Scientist: The target is a DUF6950 domain-containing protein from Enterobacteriaceae.

Target sequence: MFKKQAQLTDYINSLIGKPLQYGIVDCNIATLKVVDILFDTDYHDKIFQKYTDAKSGYALAKKEIGYTNAVDFLKKYYQETDIPSDGGLTIKKIKAGRLNEYHIGIVYSGFVLALKDGVFQMVPLFDTEYDLLLGVK

Starting nanobody, numbered sequentially: QVQLQESGGGLVQAGGSLRLSCAASGTTISSYSWGWYRQAPGKQREWVAGIDKSGNTKYADFVKGRFTISRDNAKNTVFLQMNSLKPEDTAVYYCNRLGRRRSERVEPWGKGTQVTVSS

Colleague: All structures and binding effects here are computed predictions, not experimental measurements.

Scientist: What happens with G50→L in CDR2 and L98→I in CDR3?

Colleague: G50 grazes target I83, and L98 rests against target P84. Predicted affinity falls sharply, and no reliable pose emerges. Added bulk or altered branching may crowd that target loop.

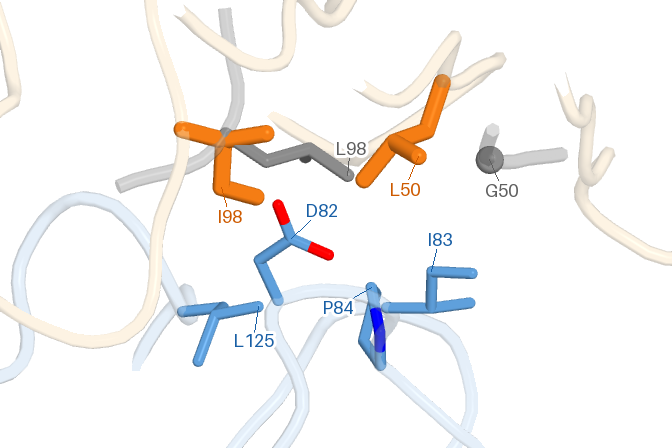
G50→L and L98→I near target I83 and P84, with old side chains gray, new ones orange and target residues blue. The close-ups each come from a single predicted structure, whose polar contacts are dashed; the text follows the consensus of the predictions, so the two can differ.

Scientist: And G99→T with R105→K, both in CDR3?

Colleague: G99's backbone hydrogen-bonds to target Y130, while R105 lies against target F126 and bonds to the F126 and T128 backbones. The pair brings a large fall in predicted affinity. With no dependable pose, neither mutation can be singled out.

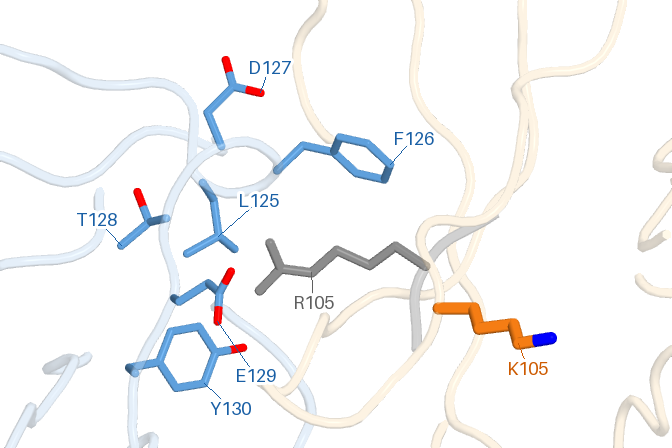
R105→K overlaid on the earlier pose, near target F126 and T128.

Scientist: What about K53→T and K58→N in CDR2?

Colleague: K53 brushes target D82; K58 touches target I83 and bonds to the target's V136 backbone. Predicted affinity rises, making this the reference. T53 has no lasting contact, but N58 hydrogen-bonds to the target's P84 backbone. Framework Y37, Q44 and E46 gain contacts with target F126, P124 and F111 respectively, suggesting a closer fit.

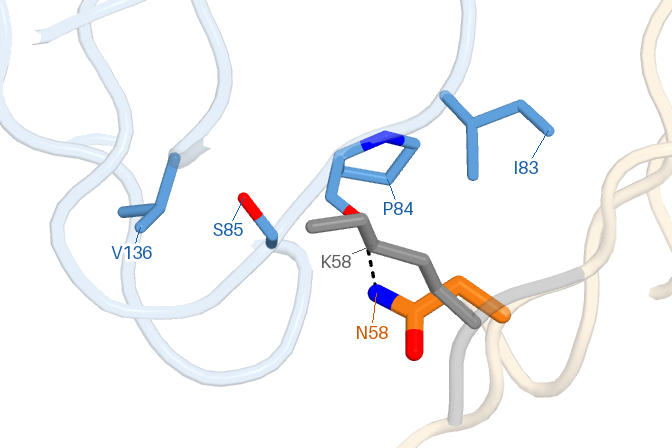
K58→N beside target I83, P84 and V136.

Scientist: How does S33→T in CDR1 fare?

Colleague: S33 touches and hydrogen-bonds to target D82. Predicted affinity holds level, so serine stays. Threonine keeps the contact without the bond, which therefore seems dispensable.

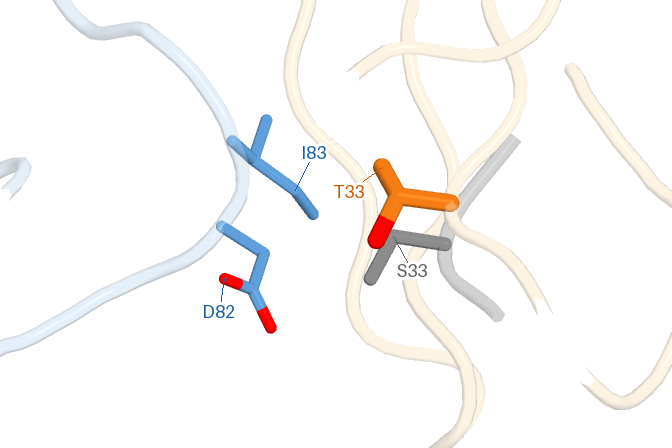
S33→T beside target D82 and I83.

Scientist: Suppose we make the reversion N58→K?

Colleague: That replaces the amide bonded to the target's P84 backbone. Predicted affinity falls. Lysine rests on target I83, and the three recently gained framework contacts vanish. This isolates a benefit of N58, whose shorter side chain probably lets the framework settle closer.

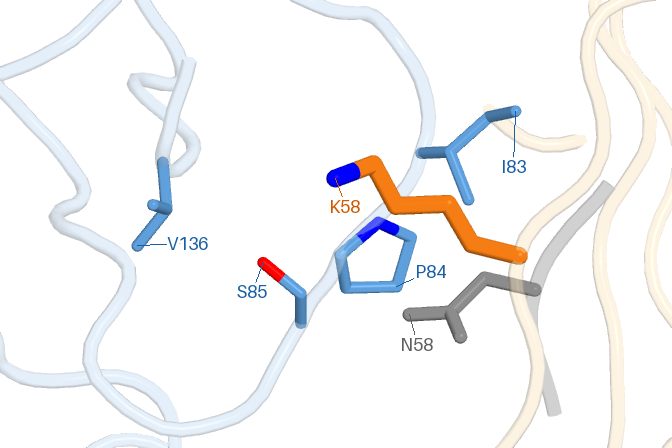
N58→K beside target I83 and P84.

Scientist: What do G99→L and R100→V do in CDR3?

Colleague: Both original residues bond through their backbones to target Y130. R100 also touches target Y130 and L132 and bonds to the target's D131 backbone. Predicted affinity falls steeply, leaving no credible pose. These hydrophobic replacements may distort the backbone that pairs with the target.

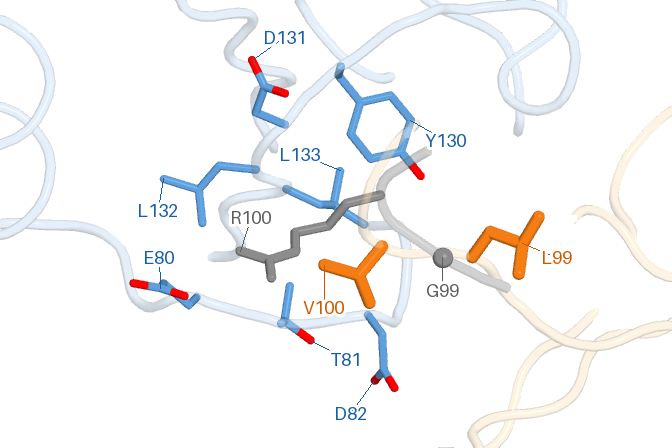
G99→L and R100→V near target Y130, D131 and L132.

Scientist: And R102→Y, further along CDR3?

Colleague: R102 forms a salt bridge with target D127. Predicted affinity is essentially unchanged, and the reference keeps arginine. Tyrosine lies against target T128 and E129 and pairs backbones with target Y130, perhaps offsetting the lost bridge.

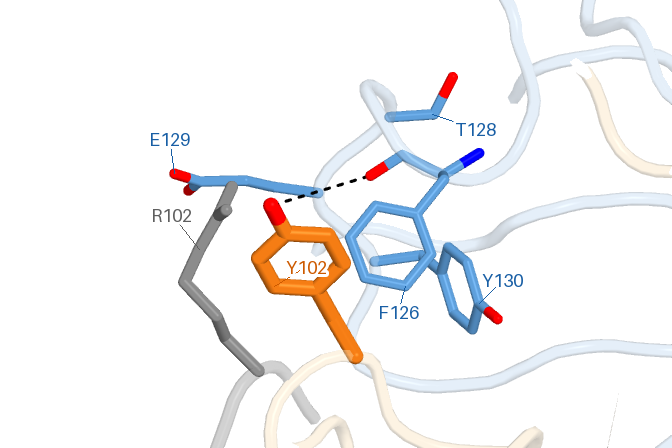
R102→Y near target T128, E129 and Y130, with the old binder overlaid on the new pose.

Scientist: What about R100→I alone?

Colleague: R100 makes those hydrogen bonds to target Y130 and D131. Here predicted affinity falls. Isoleucine touches target Y130, D131 and L132 without the bonds, and binder R101 and R102 lose their salt bridges. Hydrophobic contact seems a poor substitute along this acidic stretch.

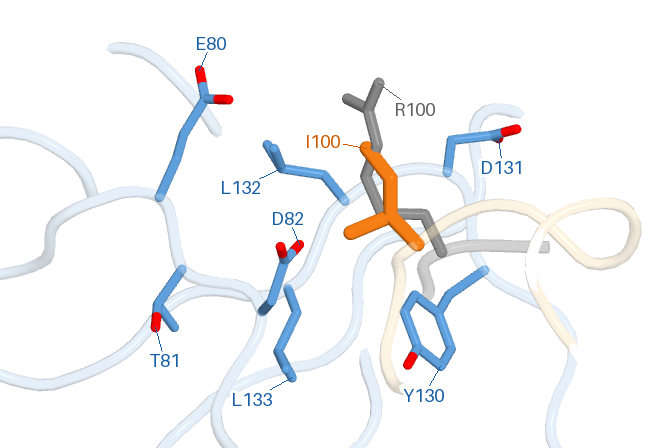
R100→I beside target Y130, D131 and L132.

Scientist: How does R105→Y compare?

Colleague: R105 rests on target F126 and hydrogen-bonds to target Y130 and the F126 and T128 backbones. The mutation raises predicted affinity and joins the reference. Yet Y105 has no persistent target contact. Framework R45 now meets target F126, and binder R101 meets target Y130. The gain may come from rearrangement, though the contacts don't settle it.

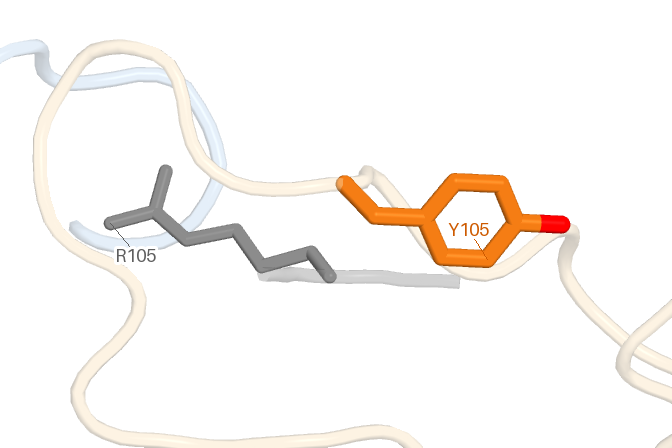
R105→Y, with the old binder overlaid on the new pose and no target residue close enough to draw.

Scientist: What does G50→P give in CDR2?

Colleague: G50 still only skims target I83. Predicted affinity falls a long way. Proline does contact I83, but binder L98 loses target P84 and binder E46 loses target F111. The rigid ring probably disturbs how the nanobody sits.

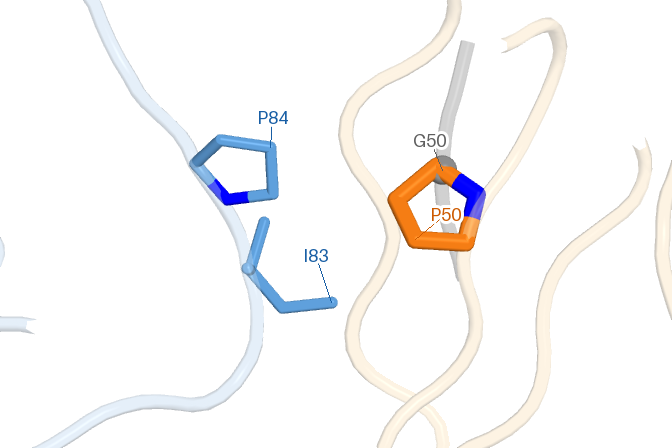
G50→P beside target I83 and P84.

Scientist: And G50→F?

Colleague: From the same light contact with target I83, there is a large fall in predicted affinity. No trustworthy pose remains, plausibly because an aromatic ring has no room here.

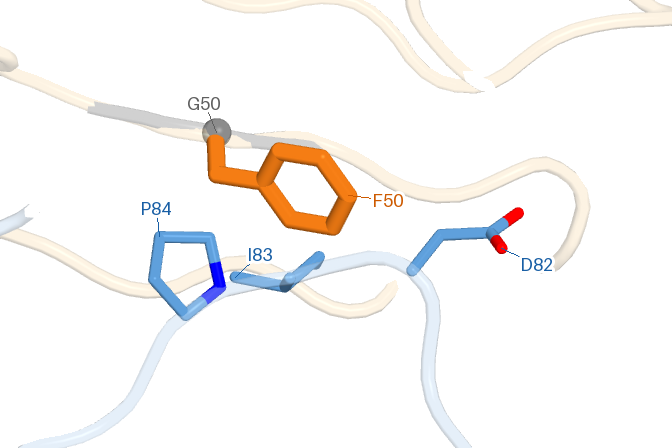
G50→F overlaid on the earlier pose, near target D82, I83 and P84.

Scientist: What of S33→N in CDR1 with G99→R in CDR3?

Colleague: S33 bonds to target D82, and G99 now just grazes target D82 and Y130. Together they lower predicted affinity greatly, and the pose is uncertain. Either larger side chain could crowd target D82.

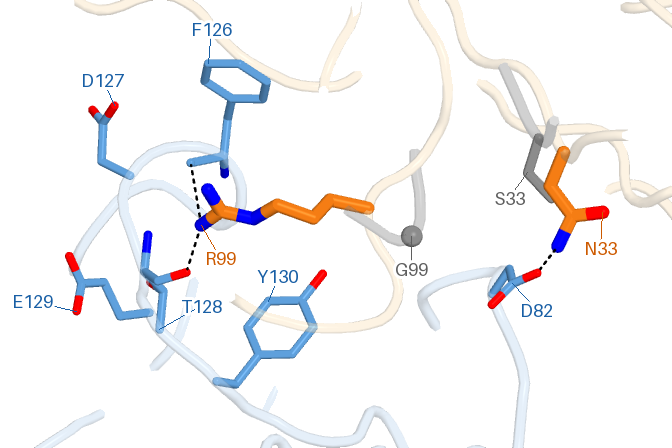
S33→N and G99→R near target D82 and Y130.

Scientist: How about R101→G with R102→D in CDR3?

Colleague: R101 lies against target Y130 and D131. R102 now forms a salt bridge with target D131, pairs backbones with Y130 and touches K92 and E129. Predicted affinity falls heavily, with no convincing pose. Removing two positive charges and adding a negative one likely suits this largely acidic patch poorly.

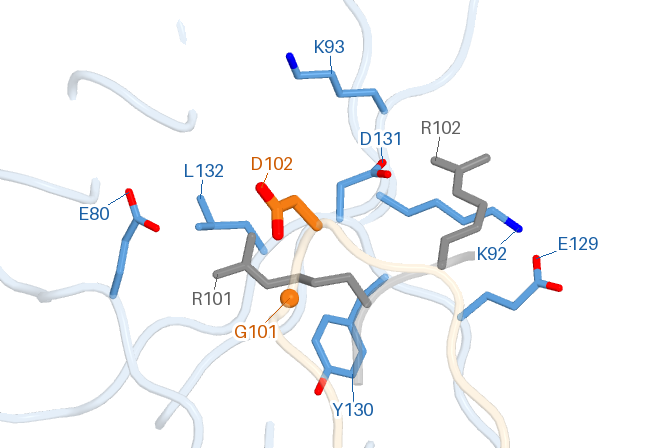
R101→G and R102→D overlaid on the earlier pose, near target K92, E129, Y130 and D131.

Scientist: And L98→T with G99→R, also in CDR3?

Colleague: L98 covers target P84, while G99 sits lightly by target D82 and Y130. The fall in predicted affinity is large. T98 bonds to the target's D82 backbone and R99's backbone to target Y130, but binder D52, R100 and R101 lose contacts. The new bonds apparently cannot repay the lost packing.

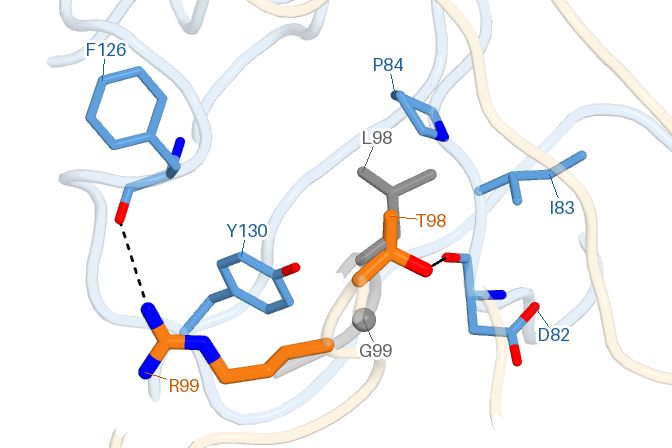
L98→T and G99→R near target D82, P84 and Y130.

Scientist: What happens with the polar G50→N?

Colleague: It replaces the glycine skimming target I83. Predicted affinity falls sharply, and the model finds no firm pose. Since polar and hydrophobic replacements fare alike, space or glycine's backbone freedom probably matters most.

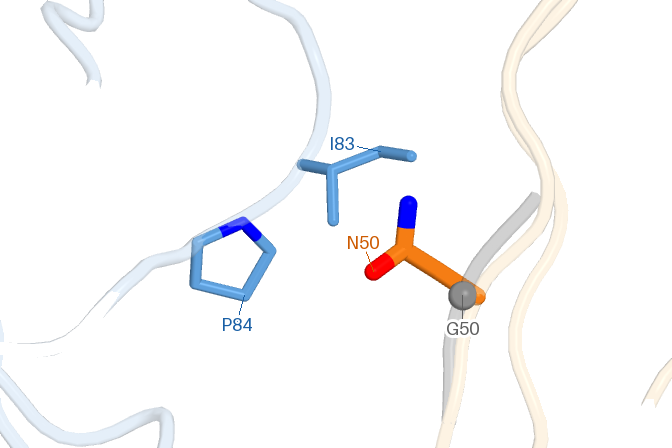
G50→N overlaid on the earlier pose, near target I83 and P84.

Scientist: What about D52→L in CDR2 with R100→Y in CDR3?

Colleague: D52 touches target I83, and R100's backbone bonds to target Y130. Predicted affinity falls far below the reference's. There is no reliable pose to explain it or to separate the two mutations.

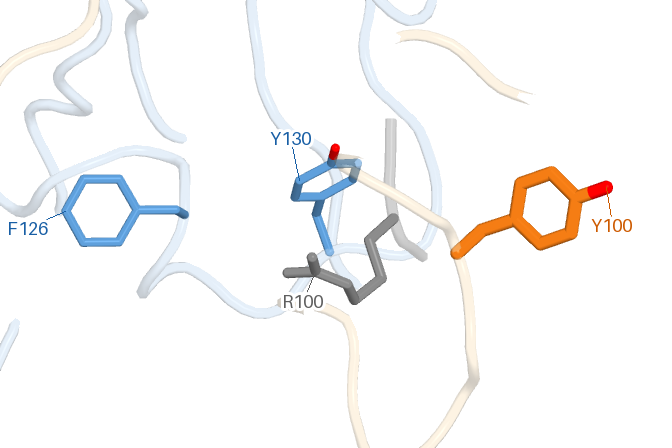
R100→Y overlaid on the earlier pose, near target F126 and Y130.

Scientist: Which design comes out best overall?

Colleague: The one carrying K53→T, K58→N and R105→Y. Its predicted affinity is far above the start's, with moderate confidence in the modelled interface.

Final sequence: QVQLQESGGGLVQAGGSLRLSCAASGTTISSYSWGWYRQAPGKQREWVAGIDTSGNTNYADFVKGRFTISRDNAKNTVFLQMNSLKPEDTAVYYCNRLGRRRSEYVEPWGKGTQVTVSS

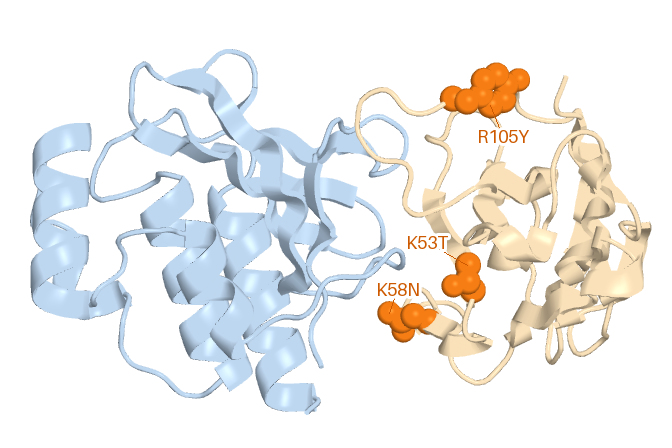
The final complex, with the target pale blue, the binder pale orange and mutated side chains as orange spheres.

Scientist: So what does this target want from a binder?

Colleague: Against the target's D82–P84 loop, the predictions favor glycine at binder position 50, asparagine's short amide at 58 and a small serine or threonine at 33, with D52 and L98 supplying packing. Framework Y37, R45 and W109 cover target F126, while Q44 and E46 meet target F111.

Along target E129–D131, they favor CDR3 backbone hydrogen bonds and arginines at 100 and 101, though 102 tolerates tyrosine. At 105, tyrosine is preferred to arginine despite making no steady contact.

They argue against any side chain at 50, lysine at 58 and isoleucine at 100. Replacing G99 or L98, or making 101–102 acidic, also looks unfavorable, though that evidence comes only from paired mutations.